# Swapping side chains on an antibody against ACOT12

On human acetyl-coenzyme A thioesterase (ACOT12), a helix runs into a positively charged loop beside a sheet bearing aromatic, aliphatic and charged side chains. This was the surface covered by our binder, an antibody Fv. Every structure and outcome here was computed, and none was tested by experiment.

Target sequence: CIHWDISKQASLSDSNVEALKKLAAKRGWEVTSTVEKIKIYTLEEHDVLSVWVEKHVGSPAHLAYRLLSDFTKRPLWDPHFVSCEVIDWVSEDDQLYHITCPILNDDKPKDLVVLVSRRKPLKDGNTYTVAVKSVILPSVPPSPQYIRSEIICAGFLIHAIDSNSCIVSYFNHMSASILPYFAGNLGGWSKSIEETAASCIQFLENPPDD

Starting design: VH: EVQLVESGAEVKKPGSSVKVSCKASGYTFSRYDISWVRQAPGQGLEWMGSIIPMFGIANYAQKFQGRVTITADESTSTAYMELSSLRSEDTAVYYCARDRTYGDYVDAFDIWGQGTTVTVSS VL: QSALTQPASVSGSLGQSVTISCTGTSSDVGGYKYVSWYQQHPGKAPNLMIYDVSKRPGVSNRFSGSKSGNTASLTISGLQAEDEADYYCQSYTSSDTYVFGGGTKLTVL

The two are predicted to dock like this:
Amino acid sequence: CIHWDISKQASLSDSNVEALKKLAAKRGWEVTSTVEKIKIYTLEEHDVLSVWVEKHVGSPAHLAYRLLSDFTKRPLWDPHFVSCEVIDWVSEDDQLYHITCPILNDDKPKDLVVLVSRRKPLKDGNTYTVAVKSVILPSVPPSPQYIRSEIICAGFLIHAIDSNSCIVSYFNHMSASILPYFAGNLGGWSKSIEETAASCIQFLENPPDD
Amino acid sequence: EVQLVESGAEVKKPGSSVKVSCKASGYTFSRYDISWVRQAPGQGLEWMGSIIPMFGIANYAQKFQGRVTITADESTSTAYMELSSLRSEDTAVYYCARDRTYGDYVDAFDIWGQGTTVTVSS
Amino acid sequence: QSALTQPASVSGSLGQSVTISCTGTSSDVGGYKYVSWYQQHPGKAPNLMIYDVSKRPGVSNRFSGSKSGNTASLTISGLQAEDEADYYCQSYTSSDTYVFGGGTKLTVL
Repeated sequence: CIHWDISKQASLSDSNVEALKKLAAKRGWEVTSTVEKIKIYTLEEHDVLSVWVEKHVGSPAHLAYRLLSDFTKRPLWDPHFVSCEVIDWVSEDDQLYHITCPILNDDKPKDLVVLVSRRKPLKDGNTYTVAVKSVILPSVPPSPQYIRSEIICAGFLIHAIDSNSCIVSYFNHMSASILPYFAGNLGGWSKSIEETAASCIQFLENPPDD
Repeated sequence: EVQLVESGAEVKKPGSSVKVSCKASGYTFSRYDISWVRQAPGQGLEWMGSIIPMFGIANYAQKFQGRVTITADESTSTAYMELSSLRSEDTAVYYCARDRTYGDYVDAFDIWGQGTTVTVSS
Repeated sequence: QSALTQPASVSGSLGQSVTISCTGTSSDVGGYKYVSWYQQHPGKAPNLMIYDVSKRPGVSNRFSGSKSGNTASLTISGLQAEDEADYYCQSYTSSDTYVFGGGTKLTVL
């Protein structure tokens, strides 16, 4: 896990985005579920399970990007997030968040401190990027209320199909201590991911008035 | 019919650049990767790099890092490979090849272009 | 080492079987599920023959692939004159790149 250092902001931002793109480009992804508009892939690498959830969304890519890059809205559609609060508006493209998660068992709830880094497509590109990685931030140390958890690499790659639709690909490179949607068996886990993906699609197609 | 059609043969001087095009038809361009593979006369196949249009990612073999740029234009369903600072040993046939199917994930090159001969001579 | 190791040439008589080997490391052939095989006739683009134990539609059952440890093998049974060609193996690597073998010329006697 990387220590947050404002003097290295640009390199940490680029590293966050690069890690997501490297994860997405890996080979060996296997389809584990296909339902209407949702396809789930997994990649197993020695003690680590990575997930790729592909969603076909009837919403413009730029709107999906705005909605998904604003993590204060994440709890509106993702039941694995209880709260997402901005710690620091580092730049237009980078924000630090404190995230809390629901109690999974009779243990304490988990929390996260993450860097969210976002990118619009280059001039001739059609893909938006929202990358997420845990960081160590001394001003927000672990507390007795929560089990401080870690996202190694996660995020969205959002590809424009046409002016009114896009493909939203979610990636997560998980460790054993990561978010509760990792339910402990493949059947329950896969169904939880499908339900979360469907909720994401509905949120993006019917965004709240703000 | 699924096809990859490459641009015509090129004769170049050392130190110049070449840009080869690869026009795809018969499938959804953004759903597949395009790799570039070259073959010098009498030699084997050498992977140069690839582009993943869906994710906007290009990867390159270390040997070519810094000299090769691979791009894609989704509006014309065309991939490009540009190799700079040409030397006589860059004389080869340059192939584009289709890779990876989202949905039927295959880590292999299932469709190949016809090849573009690039000759570098002084 | 940038290329997977294949014998430079193999030969066999009509109707016989031949096996072409492809040796890599634990960071490529030994570390990934699939090794692909390509056939190339002179002056033509390569043609995908094998990408696992599965084959492309239209590829003869005479071609089969296998893998053990760091070595993959292509077996061609019932050799025919048109099988005379160059054959290349290909693997993915732990550096997120592709690598080809050096190629094997098959001569049908």

Binder residues are marked HC (heavy chain) or LC (light chain), and unmarked residues belong to the target. Numbering is sequential along each chain, with no antibody scheme applied. Each variant was built from the running best and compared with it.

## HC Tyr102Ser

Replacing this CDR-H3 tyrosine with serine lowered predicted affinity. The ring had rested against Trp52, which serine hardly reached, and HC Arg100 and HC Asp107 also stopped packing against Arg27. In this version of the loop, the lost packing apparently went uncompensated. The starting design was kept.

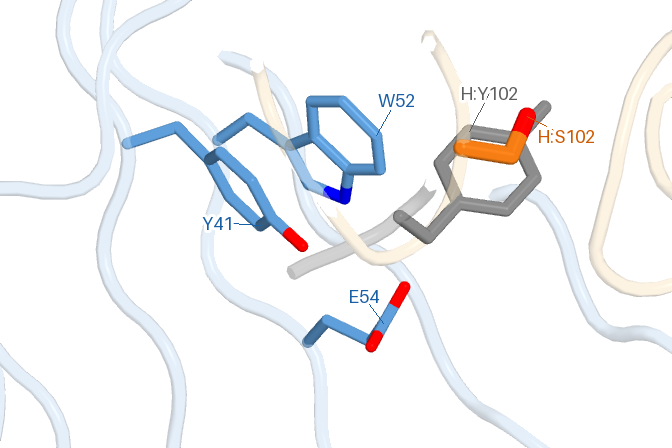
HC Tyr102Ser near Tyr41, Trp52 and Glu54, with the old side chain gray, the new one orange and target residues blue. The close-ups each come from a single predicted structure, whose polar contacts are dashed; the text goes by what most predictions agree on, which may be fewer bonds.

## HC Ile57Glu and Tyr102Phe

This pair ranked far lower and was dropped. HC Ile57, in CDR-H2, had lain against Lys21 and Ala25 on the helix. A carboxylate may have suited that packing poorly, but the variant could not be placed reliably, and neither swap was tested alone.

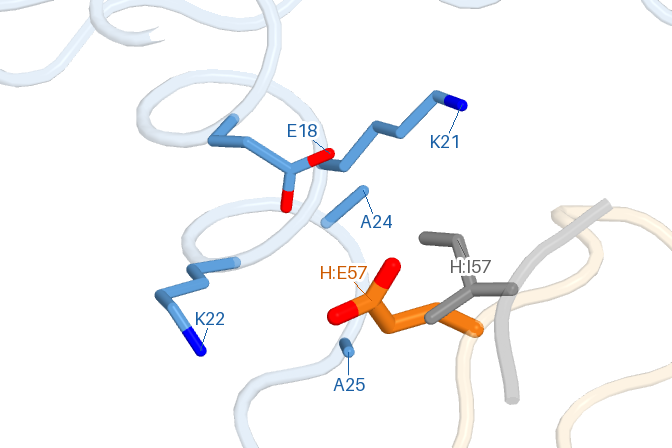
HC Ile57Glu with Glu18, Lys21, Lys22, Ala24 and Ala25.

## HC Gly56Asp and Thr101Arg, LC Ser36His

Predicted affinity rose with these three swaps, giving a new running best. Where glycine had only grazed the target, HC Asp56 hydrogen-bonded to Thr127 and to the backbone of Asn126 and Thr127. HC Arg101, replacing a threonine with no lasting contact, bonded to the backbone of Ala24 and Gly28 and packed against Ala25 and Arg27, despite the latter's like charge.

LC His36 found no steady partner, so the heavy-chain swaps were the likelier contributors, though neither was isolated.

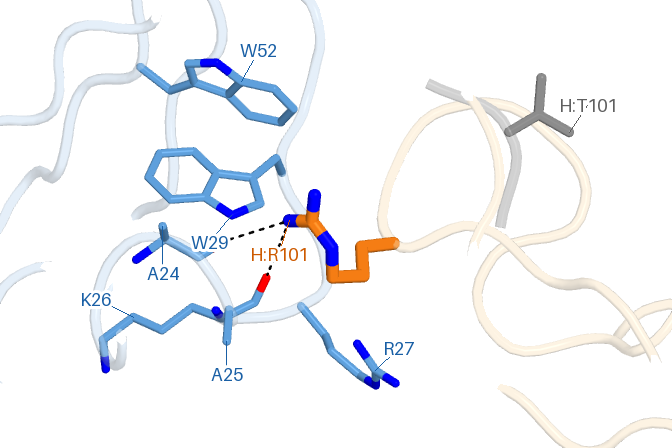
HC Thr101Arg with Ala24 through Arg27, Trp29 and Trp52, the old binder overlaid on the new pose.

## HC Asp33Thr, Asp56Ser and Tyr102Trp

The variant ranked lower and was set aside. HC Thr33 hydrogen-bonded to Arg27, and HC Trp102 to Tyr41 and Glu54. However, HC Ser56 lacked the aspartate's bonds to the target backbone, and HC Arg101 lost its bond to Gly28. Those losses may have outweighed the gains.

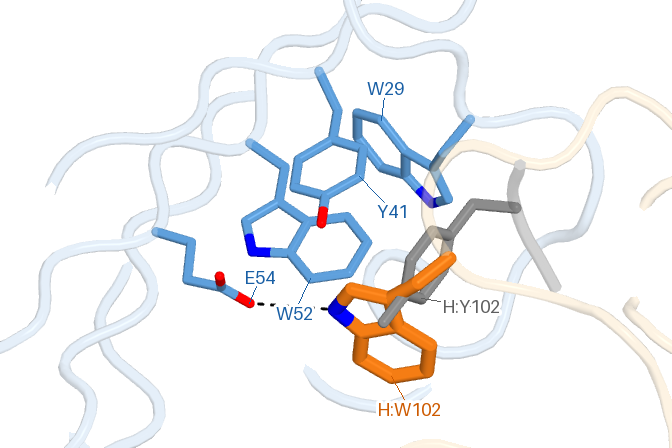
HC Tyr102Trp among Trp29, Tyr41, Trp52 and Glu54.

## HC Arg101Tyr, Tyr102Ser, Asp104Ser and Val106Tyr

These CDR-H3 swaps increased predicted affinity slightly, and all were carried forward. HC Tyr101 hydrogen-bonded to the backbone of Ala24 and Ala25 and leaned on Arg27 without bringing a like charge. The other new side chains only brushed the target.

Elsewhere, LC Asp96 gained a salt bridge to Lys26, while HC Asp107 traded its bridge to Arg27 for a bond to the Gly28 backbone. Together, these shifts perhaps offset losing the HC Tyr102 ring.

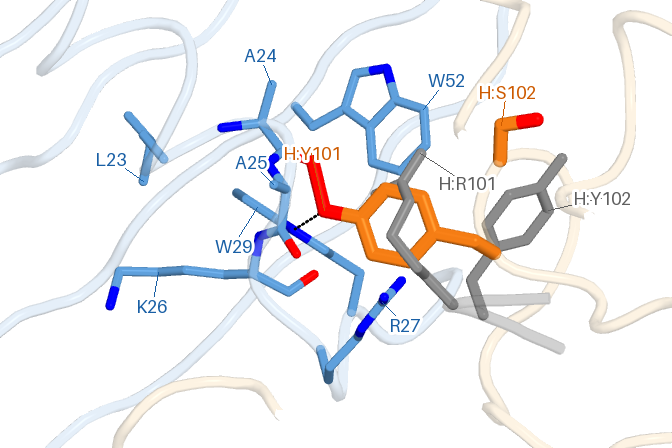
HC Arg101Tyr and Tyr102Ser with Leu23 through Arg27, Trp29 and Trp52.

## HC Met54Ser, Phe55Gln, Asp56Gln and Ser102Asn

Predicted affinity fell sharply with this set, which was discarded. HC Phe55 had nestled among Ala24, Trp52, Leu157, Ser169 and Phe171, with HC Met54 against His159 and Ile167. No trustworthy pose emerged, plausibly because polar side chains were poor substitutes on this largely nonpolar patch.

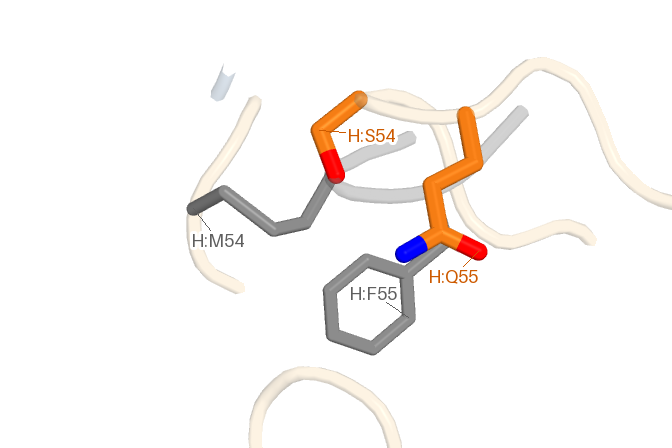
HC Phe55Gln and Met54Ser, the old binder overlaid on the new pose, with no target residue near enough to draw.

## HC Ser50Tyr, Phe55Glu, Asp56Tyr and Ser102Ile

This combination ranked far below the running best, which stood. Its position on the target was uncertain. Burying a charge where HC Phe55 had sat would be expected to cost dearly, although the bulkier residues at the other positions could also have contributed.

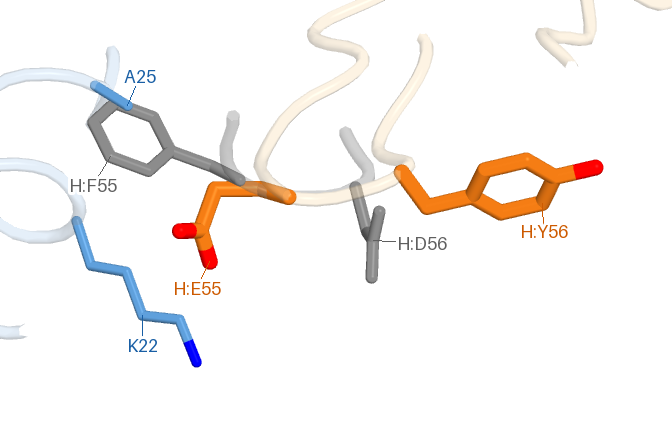
HC Phe55Glu and Asp56Tyr with Lys22 and Ala25, the old binder overlaid on the new pose.

## HC Arg100Thr and Ser102Glu

Together these swaps caused a large decrease in predicted affinity and were not kept. HC Arg100 had made no lasting contact, and HC Ser102 had only skimmed Tyr41 and Glu54. With no dependable new pose, the contacts did not explain the drop.

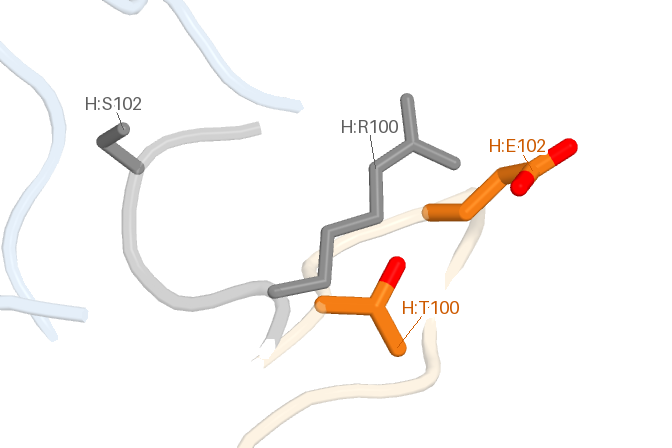
HC Arg100Thr and Ser102Glu, the old binder overlaid on the new pose, with no target residue in drawing range.

## HC Arg100Thr, Tyr101Arg and Ser102Glu

This variant ranked about level with the running best and did not replace it. HC Glu102 formed a salt bridge with Lys39 and a hydrogen bond with Tyr41, but sat near the negative Glu54. HC Arg101 bonded to the backbone of Ala24 and Lys26.

Only HC Tyr101Arg separated this variant from the previous one, so arginine accounted for the recovery in this setting, perhaps by anchoring the loop or restoring its positive charge.

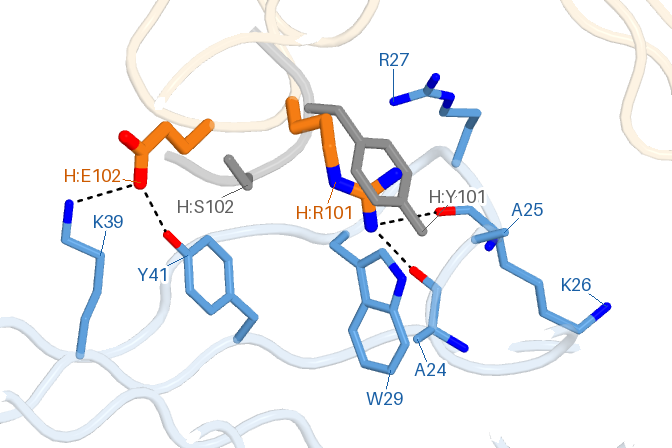
HC Tyr101Arg and Ser102Glu with Ala24 through Arg27, Trp29, Lys39 and Tyr41.

## HC Tyr101Thr and Ser102Glu

With this pair, predicted affinity fell steeply, and the running best stayed. The binder had no reliable placement. Threonine was probably too short to reach the helix backbone as HC Tyr101 had, though the glutamate's share of the loss was unknown.

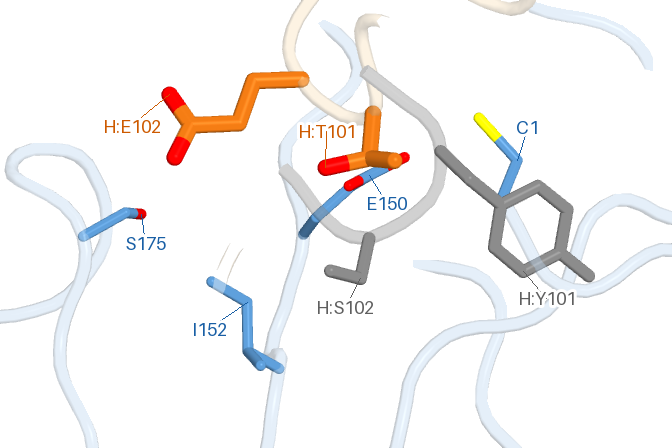
HC Tyr101Thr and Ser102Glu with Cys1, Glu150, Ile152 and Ser175, the old binder overlaid on the new pose.

## HC Arg100Thr, Tyr101Arg, Ser102Asp, Gly103Ser and Tyr105Gly

These five swaps ranked higher and became part of the running best. HC Arg101 again bonded to the backbone of Ala24 and Lys26. HC Asp102 paired with Lys39 without the close approach to Glu54 that glutamate had made, possibly because it was shorter. HC Ser103 packed against Glu30, as the removed HC Tyr105 ring had, while HC Thr100 just grazed Arg27. No single swap could be credited.

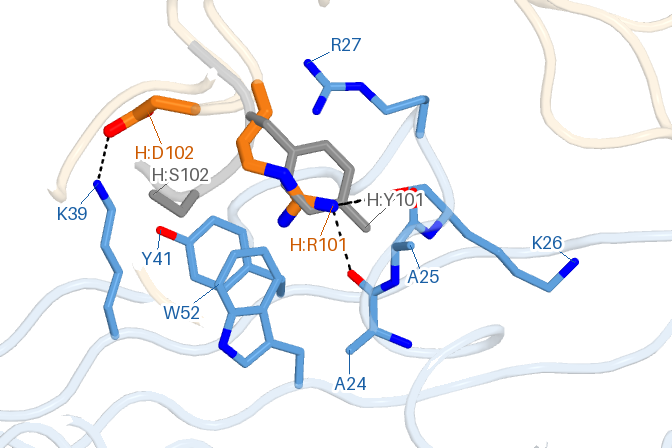
HC Tyr101Arg and Ser102Asp with Ala24 through Arg27, Lys39, Tyr41 and Trp52.

## HC Asp107Lys

Reversing this charge decreased predicted affinity, so aspartate stayed. In the running best, it had formed a salt bridge with Arg27 and a hydrogen bond with the Gly28 backbone. Lysine paired with Glu30 instead, while LC Lys33 lost its own bridge to Glu30 and LC Tyr98 its bond to Arg27. The new salt bridge seemed merely to displace an existing one.

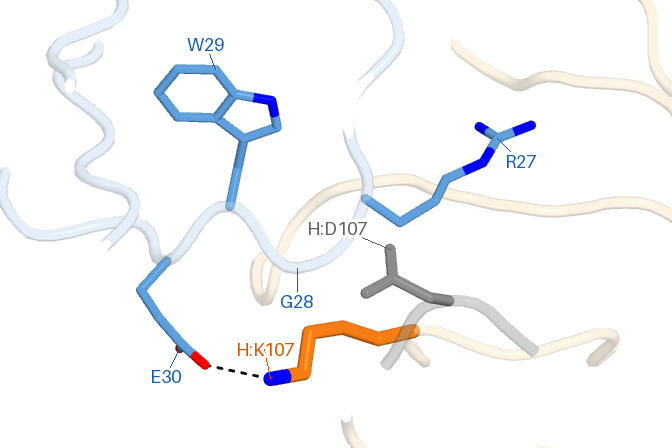
HC Asp107Lys with Arg27, Gly28, Trp29 and Glu30.

## HC Ile57Tyr, Arg101Gln and Ser103Val

Predicted affinity was essentially unchanged, and these swaps were left behind. HC Tyr57 kept the isoleucine's helix packing, extended it to Lys22 and hydrogen-bonded to Glu18. HC Gln101 touched Trp52 but gave up the arginine's backbone bonds, and HC Val103 lost the packing against Glu30. Gains and losses appeared to cancel.

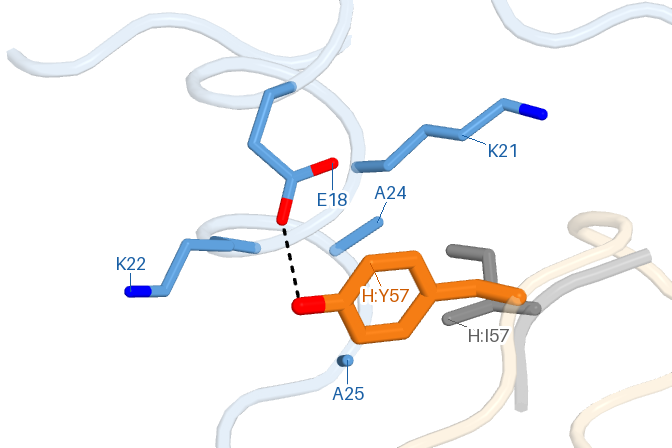
HC Ile57Tyr with Glu18, Lys21, Lys22, Ala24 and Ala25.

## LC Lys33Asn and His36Ser

This CDR-L1 variant ranked much lower and was rejected. LC Lys33 had bridged to Glu30 and bonded to the Gly28 backbone, whereas asparagine held no steady contact. Across the interface, HC Asp56 also lost its bonds to the target backbone. Neither residue at LC position 36 engaged the target, pointing to the lysine, although an indirect role for histidine remained possible.

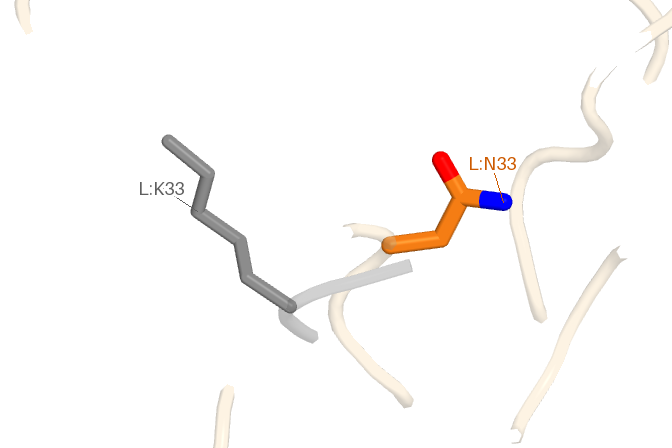
LC Lys33Asn, the old binder overlaid on the new pose, with no target residue close enough to show.

## The final design and what ACOT12 wants

The best design was the five-swap CDR-H3 variant, which ranked far higher than the start and had a confidently predicted interface. Relative to the start, it carried HC Gly56Asp, Arg100Thr, Thr101Arg, Tyr102Asp, Gly103Ser, Asp104Ser, Tyr105Gly and Val106Tyr, plus LC Ser36His.

Final design: VH: EVQLVESGAEVKKPGSSVKVSCKASGYTFSRYDISWVRQAPGQGLEWMGSIIPMFDIANYAQKFQGRVTITADESTSTAYMELSSLRSEDTAVYYCARDTRDSSGYDAFDIWGQGTTVTVSS VL: QSALTQPASVSGSLGQSVTISCTGTSSDVGGYKYVHWYQQHPGKAPNLMIYDVSKRPGVSNRFSGSKSGNTASLTISGLQAEDEADYYCQSYTSSDTYVFGGGTKLTVL

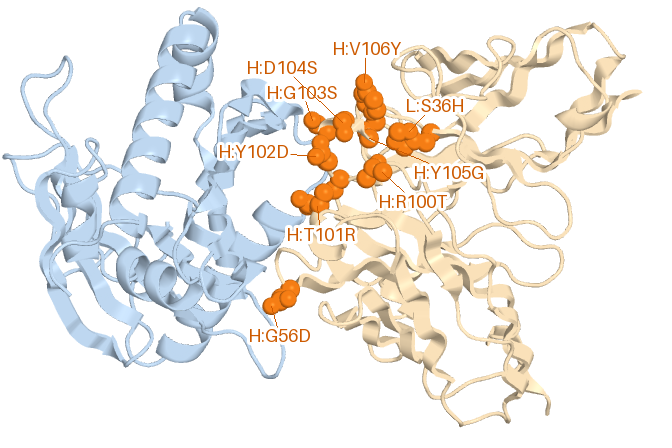
The final complex, with the target pale blue, the binder pale orange and side chains that differ from the start as orange spheres.

The predictions favored nonpolar HC Met54 and HC Phe55 against the sheet, isoleucine or tyrosine at HC 57 along the helix, and HC Asp56 bonding to Asn126 and Thr127. In CDR-H3, they favored a long hydrogen-bond donor at HC 101, reaching the backbone around Ala24.

They also favored matched charges: HC Asp33, HC Asp99 and HC Asp107 around Arg27, supported by LC tyrosines, with HC Asp102 facing Lys39, LC Asp96 facing Lys26 and LC Lys33 facing Glu30.

They disfavored lysine at HC 107 and variants with polar replacements at HC 54 and 55, an acid at HC 57 or no lysine at LC 33. Most swaps came in groups, so these preferences are best read in context: glutamate at HC 102, for example, was tolerated only alongside HC Arg101.